The site on this bacterial acyltransferase poses a problem of mixed chemistry. Aliphatic and aromatic side chains, which favor burial, lie among glycines, hydroxyl groups and positive charges, so a binder has to cover nonpolar surface without stranding polar groups. The binder here is an 89-residue miniprotein, edited one position at a time, with each design compared against the parent sequence, meaning the best so far. All structures and binding effects come from computation, not from measurement.

Target sequence: MNNKVYLAYIISYMPVNFLRIFLYKFLLNYKISWSSRIGMFTVITVDEATIIDSNIGKFNRFSGPYTLEIGEGSTIGDKNDFVCGEWVLRFKDDGYLRSCKLGKNTKVTNSHFIDVVGGFQLDDNSWIGGRQSQFWTHGPNAFDRAISIGKDCYIASGVKFAPGTLIGNSNIVGLGSIVTKKFNVENSLIVGNPAKVIKENYNWQKLYLNSHKDSTANQALD

Starting binder: DDLDEFYPFEEDNQFVEMMVYPDPDTGSTNVQVAYSPDPDGDEEMFEFDADEKTLEEIEQIFLKHTGNEAVARELTERVQAAKAAAAAQ

A model of the two together, with the target as the first chain:
């Protein structure tokens, strides 16, 4: 076990956020703003990290030989995996971008798996919502690998992305969808296995706001 | 044409995500839900065709999966409103 991994586990057990950030910054040389929060038991062992004014929960894993960028104002919940296997370093394949970039004001909820070997990008104001979505950026015969999700998108629960897929701006990917191609459309509802555009001119942000104004269930849950 | 309902709710204790839309192949009202009673827990995902069910049957499906009468009633009312909006077109 290399010293970085050992140190990161020790840092993750520190009970005070300021101490965790201090140790990540000075022992592991990560660029983490003092305004950020990194929950206990979240382990960061990446090559380079830049984390700006973001709130990261507990039990997340950012592991492997890649560059991590998390833009200002972003929120990551609990139990998410952002991983790049060390095996990639044995190959000369330039298509392994080994990168994870989350834009400004992004949200990643809980229990998602994000393979970043081939490159993963989530642009500004986009949410990986719900639980248990999987994003795969490598596999047998996968040469177009990166996953790109545009601005102002919502990815619902239980979604799976194949390598080389793309979601344009202002889209929503519905529950349980399997994304296997590039969707260069905007303002659309994308659903199914395999996923397809089933409605255009679809404003998920408006529907989200309406759902939170008048819900009796919201009141009951509060 | 306006069956679309998107109801993501995440609070301290529960997460509910419901989509109501016409099945592109059959035109029937498809309801898909992801629910977790615990913010740290796994989601239960379920779906059903709402056109073949009474509102009472729909509410019982939601109650069975959520165990919460207020949530089940709210979700049922949203499905009813979505169906009513579609019928008015």
């Amino acid at each position: 076990m290399n010293n970085k991994v050992y140190l990161a586990y020790i840092i993750s057990y520190m009970p005070v956020n300021f101490l965790r950030i201090f140790l990540y910054k000075f022992l592991l040389n990560y660029k983490i703003s003092w305004s950020s929060r990194i929950g206990m038991f979240t382990v960061i062992t990446v090559d380079e990290a830049t984390i700006i004014d973001s709130n990261i929960g507990k039990f997340n894993r950012f592991s492997g030989p890649y560059t991590l960028e998390i833009g200002e104002g972003s929120t990551i919940g609990d139990k998410n995996d952002f991983v790049c296997g060390e095996w990639v370093l044995r190959f000369k394949d330039d298509g392994y971008l080994r990168s994870c970039k989350l834009g400004k004001n992004t949200k990643v909820t809980n229990s998602h798996f994000i393979d970043v070997v081939g490159g993963f990008q989530l642009d500004d104001n986009s949410w990986i919502g719900g639980r248990q979505s999987q994003f795969w950026t490598h596999g047998p015969n996968a040469f177009d690998r990166a996953i790109s999700i545009g601005k102002d998108c919502y990815i619902a629960s239980g979604v799976k992305f194949a390598p080389g897929t793309l979601i344009g701006n202002s889209n929503i990917v519905g529950l349980g969808s399997i994304v296997t191609k590039k969707f260069n459309v905007e303002n659309s509802l994308i659903v199914g296995n395999p996923a397809k555009v089933i409605k255009e001119n679809y404003n998920w942000q408006k529907l989200y706001l309406n759902s939170h104004k008048d819900s009796t269930a919201n009141q009951a849950l509060d | 044409d306006d069956l679309d309902e998107f109801y993501p709710f995440e609070e301290d204790n529960q997460f509910v995500e419901m989509m109501v839309y016409p099945d592109p192949d059959t035109g029937s009202t498809n309801v898909q839900v992801a629910y977790s009673p615990d913010p740290d827990g796994d989601e239960e995902m379920f779906e059903f065709d709402a056109d073949e069910k009474t509102l009472e049957e729909i509410e019982q499906i939601f109650l069975k999966h959520t165990g919460n009468e207020a949530v089940a009633r709210e979700l049922t009312e949203r499905v009813q409103a979505a169906k009513a909006a579609a019928a008015a077109q």

## Design 1: Met19→Leu

Predicted affinity after Met19→Leu stands below that of the parent sequence. Met19, on the binder's second strand, lies against target Gly174 and Leu175. With leucine, no reliable binding pose emerges. Both residues are hydrophobic, so shape is the likely issue: flexible, unbranched methionine may settle onto this surface in a way that leucine cannot.

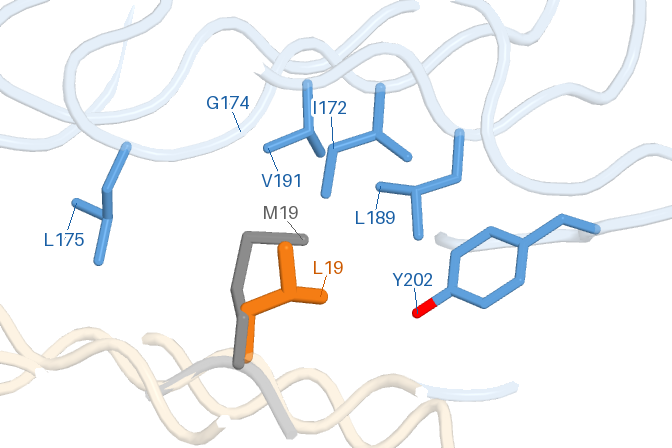
Met19→Leu, with the old side chain in gray, the new one in orange and target residues, including Gly174 and Leu175, in blue. The close-ups each come from a single predicted structure, whose polar contacts are dashed; only those that persist from model to model count as bonds in the text.

## Design 2: Asn13→Phe

With Asn13→Phe, the interface is likely far worse than the parent's. Asn13 sits in a binder loop and has no consistent contact with the target, yet the variant cannot be placed with confidence. The contacts do not explain this, though asparagine often supports turn conformations that phenylalanine adopts poorly.

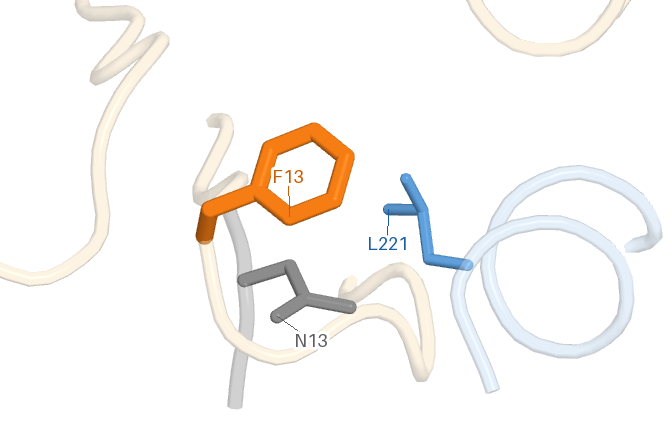
Asn13→Phe, with the variant laid onto the earlier pose, near target Leu221.

## Design 3: Ala85→Glu

The computed effect of Ala85→Glu on binding is essentially null. The position is in the binder's second helix, and neither side chain holds a contact with the target, which probably leaves room for the added charge. Alanine stays.

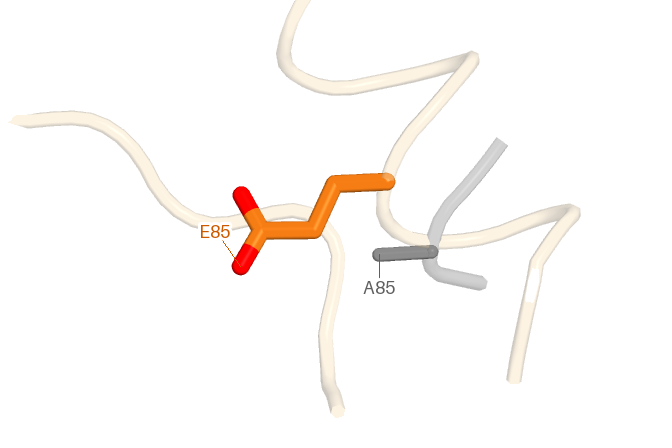
Ala85→Glu, with no target residue close enough to be drawn.

## Design 4: Phe6→Met

Phe6→Met puts predicted affinity below the parent's. From the binder's first strand, Phe6 packs against target Tyr154, Ile172, Trp204, Leu207 and Tyr208, while its backbone hydrogen-bonds to Ser211. The methionine variant has no well-defined pose. This aromatic-rich pocket seems to need a broad, rigid ring, which a slender thioether replaces poorly.

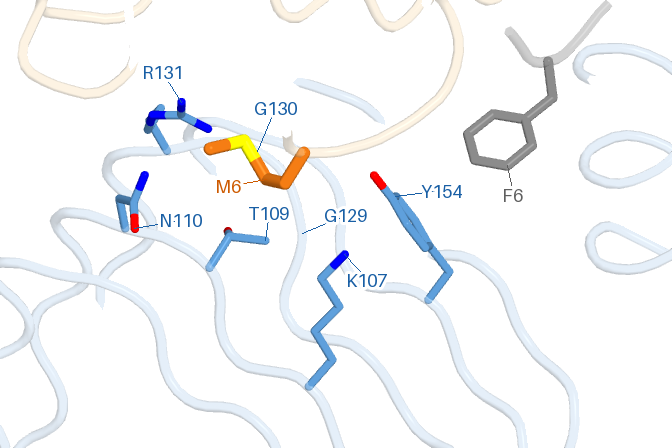
Phe6→Met, with the variant laid onto the earlier pose and target residues including Gly130, Arg131 and Tyr154.

## Design 5: Gln14→Ala

The modelled interface after Gln14→Ala is about as good as the parent's. Neither residue at this second-strand position engages the target steadily. Elsewhere, binder Asp1 loses its salt bridge to target Lys199, which suggests that this terminal pairing contributes little. The edit is not kept.

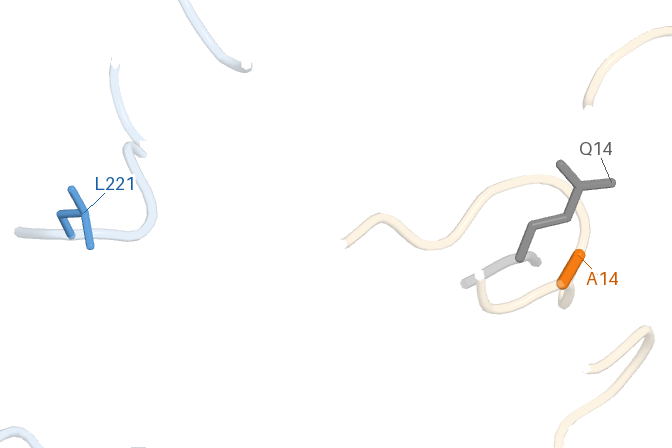
Gln14→Ala, shown with target Leu221.

## Design 6: Glu17→Leu

The predicted effect of Glu17→Leu on binding is strongly unfavorable. Glu17, on the binder's second strand, hydrogen-bonds to target Tyr154 and to both the side chain and backbone of Ser157, while packing against Tyr154, Ala156 and Leu175. Leucine leaves the complex without a dependable pose. It offers nonpolar surface but cannot accept hydrogen bonds, so it would presumably cover these polar groups without satisfying them.

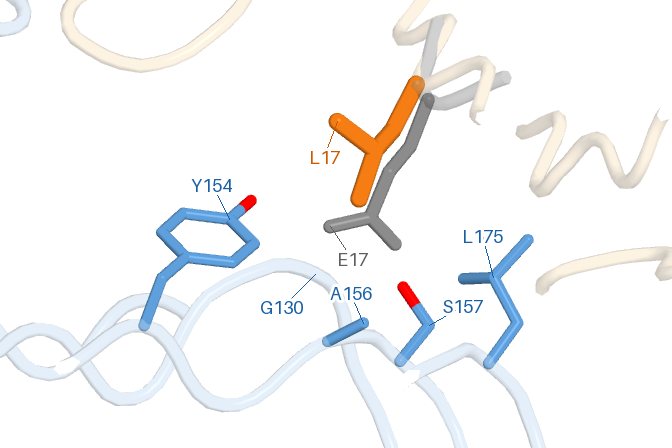
Glu17→Leu among target Gly130, Tyr154, Ala156, Ser157 and Leu175.

## Design 7: Tyr7→Gly

Affinity after Tyr7→Gly is expected to fall below that of the parent sequence. Tyr7, in the binder's first strand, rests on target Ser211, whereas glycine only grazes Tyr208 and His212. The pose shifts, binder Phe6 loses contact with target Tyr154, and the salt bridges from binder Asp1 and Glu10 to target Lys199 and Arg131 disappear. Besides removing the ring, glycine probably loosens the strand that positions Phe6.

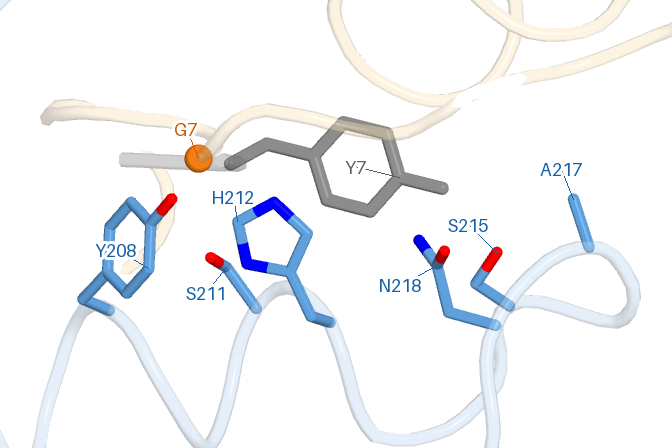
Tyr7→Gly beside target Tyr208, Ser211, His212 and Ser215.

## Design 8: Glu43→Leu

Glu43→Leu likely gives a better interface than the parent's. In a binder loop, Glu43 lies against target Arg131 and hydrogen-bonds to Ser157. Leucine gives up that bond but packs against both Arg131 and Gln132. Long polar side chains have hydrocarbon stems, and covering them with leucine may be worth more than a hydrogen bond from a carboxylate that is costly to desolvate. Leu43 is carried forward.

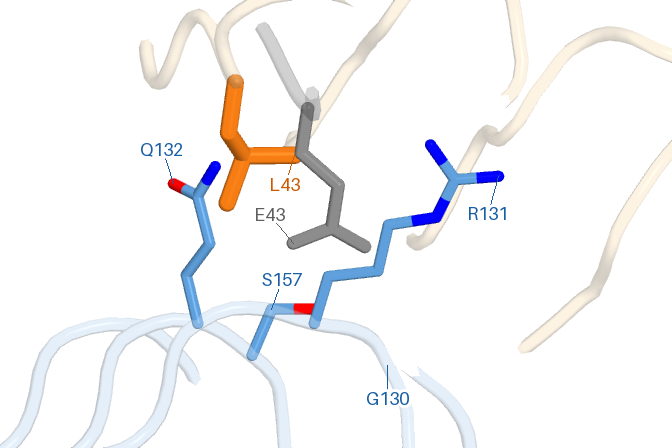
Glu43→Leu with target Gly130, Arg131, Gln132 and Ser157.

## Design 9: Pro8→Ile

The computed effect of Pro8→Ile on binding is favorable. Pro8, in the binder's first strand, touches target Tyr208 and His212 and makes a backbone hydrogen bond to His212. Isoleucine retains that bond and the Tyr208 contact, and trades packing on His212 for packing on Tyr154. It plausibly helps by reaching both tyrosines, and its β-branched shape also suits a strand. Ile8 joins Leu43 in the parent sequence.

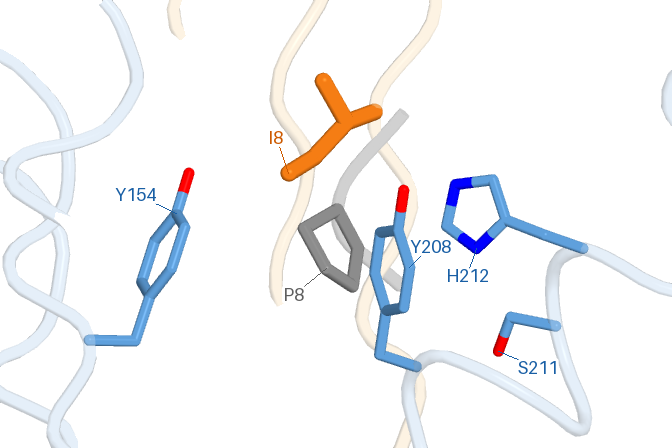
Pro8→Ile with target Tyr154, Tyr208, Ser211 and His212.

## Design 10: Glu17→Leu

Predicted affinity after Glu17→Leu, now made alongside Ile8 and Leu43, stands far below the parent's. Binder Glu17 has the same hydrogen bonds to target Tyr154 and Ser157 as before, and the leucine variant again finds no convincing pose. Better packing nearby apparently cannot make up for losing this polar anchor.

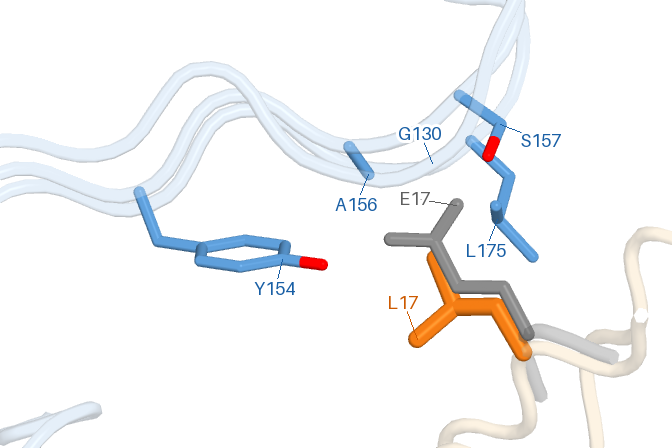
Glu17→Leu with target Tyr154, Ala156, Ser157 and Leu175.

## Design 11: Asp2→Met

With Asp2→Met, the interface is likely on a par with the parent's. Asp2, in the binder's N-terminal loop, forms a salt bridge with target Lys199, and methionine makes no lasting contact in its place. The bridge may be dispensable because binder Asp4 also pairs with that lysine. Asp2 is retained.

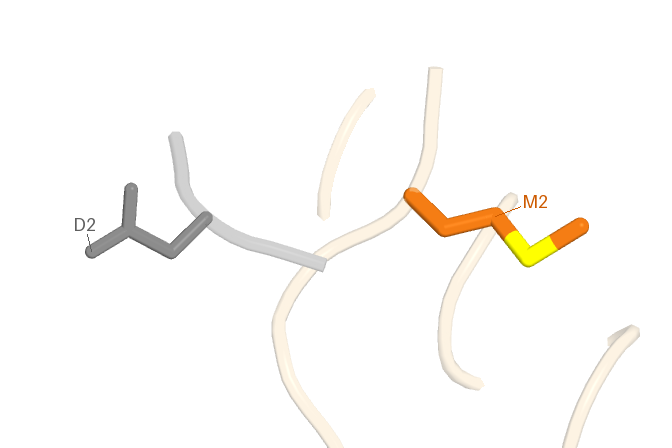
Asp2→Met, with the old binder laid onto the new pose and no target residue near enough to draw.

## Design 12: Glu17→Asp

Glu17→Asp has an unfavorable predicted effect on binding. Aspartate keeps the hydrogen bonds to target Ser157 and the contact with Leu175, but loses Tyr154 and Ala156. Binder Ile8 also comes away from target Tyr154 and Tyr208, and binder Glu5 from target Ser211. New links, from binder Asp1 to target Lys206 and from the backbone of binder Gly41 and Leu43 to target Gln132, do not compensate. The loss is smaller than with leucine, suggesting that the carboxylate does part of the job and glutamate's extra methylene supplies the reach to span Ser157 and Tyr154.

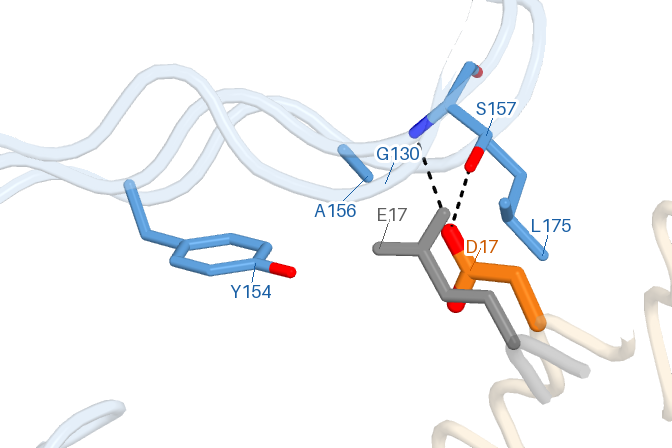
Glu17→Asp with target Tyr154, Ala156, Ser157 and Leu175.

## Design 13: Asp25→Glu

Modelled affinity after Asp25→Glu stands roughly level with the parent's. Asp25, in a binder loop, only brushes target Lys196, and the longer glutamate forms no stable contact. Opposite charges at the rim seem to gain little from proximity alone, and the edit is dropped.

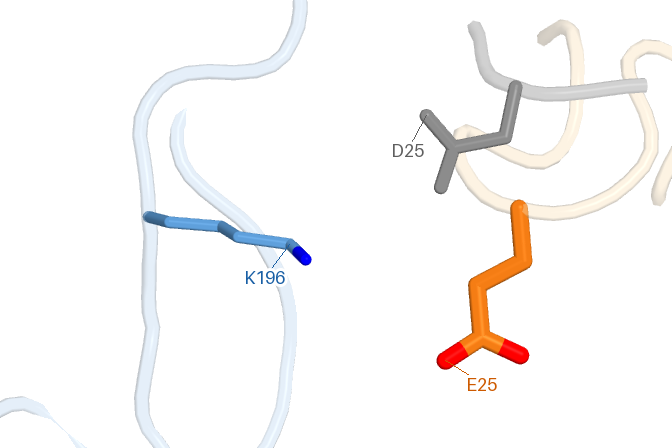
Asp25→Glu near target Lys196.

## Design 14: Pro39→Ala

Pro39→Ala likely leaves the interface about equal to the parent's. Both residues at this binder loop position make only glancing contact with target Lys79 and Arg131, so the proline ring appears unimportant to binding. Binder Phe6 loses its contact with target Leu207 at no evident cost. The parent is unchanged.

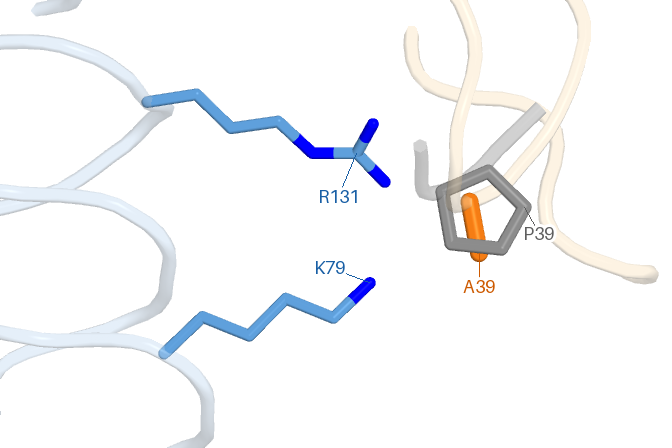
Pro39→Ala near target Lys79 and Arg131.

## Design 15: Asp4→Arg

The expected effect of Asp4→Arg on binding is unfavorable. Asp4, in the binder's N-terminal loop, pairs with target Lys199 and packs against Leu207. Arginine loses the salt bridge and merely skims Tyr202 and Leu207, although binder Leu3 now packs on both. Unlike the neutral replacement at position 2, this edit reverses a charge near Lys199, so repulsion may add to the cost of the lost contacts.

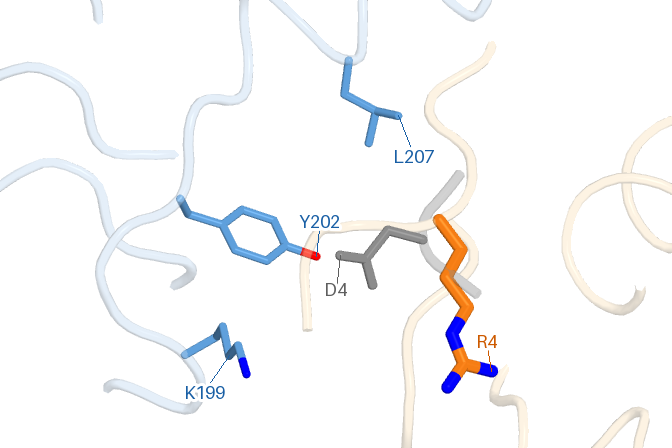
Asp4→Arg with target Lys199, Tyr202 and Leu207.

## Design 16: Ser36→Thr

Predicted affinity after Ser36→Thr stands above that of the parent sequence. Ser36, on the binder's third strand, hydrogen-bonds to target Arg131, which threonine hardly reaches, so the local contacts do not explain the gain. Elsewhere, binder Gln32 gains a hydrogen bond to the backbone of target Leu175, binder Ala34 packs on that leucine and binder Tyr7 on target Ser211, while binder Met45 leaves target Gly158. Threonine favors strand geometry and may help seat the sheet. The edit is kept.

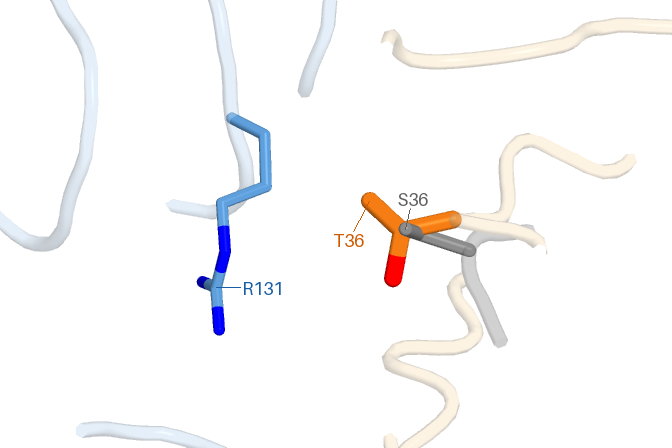
Ser36→Thr beside target Arg131.

## The resulting binder

The best design overall combines Glu43→Leu, Pro8→Ile and Ser36→Thr. It is predicted to bind far better than the starting sequence, with a confidently modelled interface.

Final binder: DDLDEFYIFEEDNQFVEMMVYPDPDTGSTNVQVAYTPDPDGDLEMFEFDADEKTLEEIEQIFLKHTGNEAVARELTERVQAAKAAAAAQ

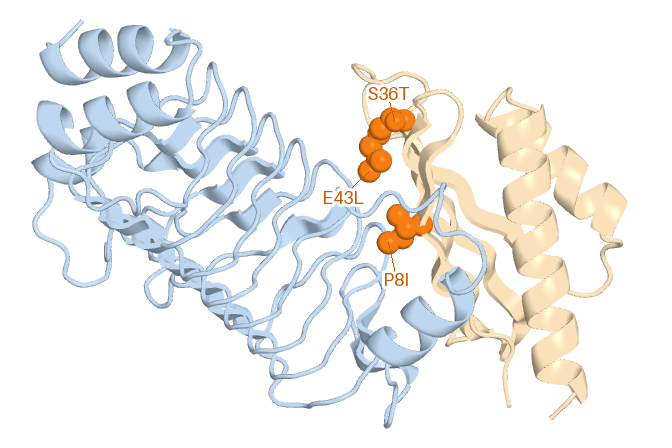
The whole final complex, with the target in pale blue, the binder in pale orange and the side chains that differ from the start as orange spheres.

## What this target wants

The predictions favor an interface carried by the binder's first two strands. On the first, position 6 wants an aromatic ring for the pocket formed by target Tyr154, Ile172, Trp204, Leu207 and Tyr208. Position 7 does better with tyrosine than glycine, and position 8 with a branched hydrophobic residue that reaches target Tyr154 and Tyr208. On the second strand, position 17 wants glutamate's carboxylate and full length to bridge target Tyr154 and Ser157, and position 19 prefers methionine to leucine over target Gly174 and Leu175.

Around this core, the models favor leucine at binder position 43 against target Arg131 and Gln132, aspartate at position 4 near target Lys199, and threonine at position 36, probably for an indirect reason. Binder positions 2, 14, 25, 39 and 85 tolerate the substitutions tried, without predicted benefit.

The changes to avoid, on these predictions, are removing or shortening the acid at binder position 17, replacing the ring at 6 with methionine, and placing glycine at 7, arginine at 4 or phenylalanine at 13. Added hydrophobicity appears to pay where it covers nonpolar target surface and leaves the polar anchor at position 17 intact.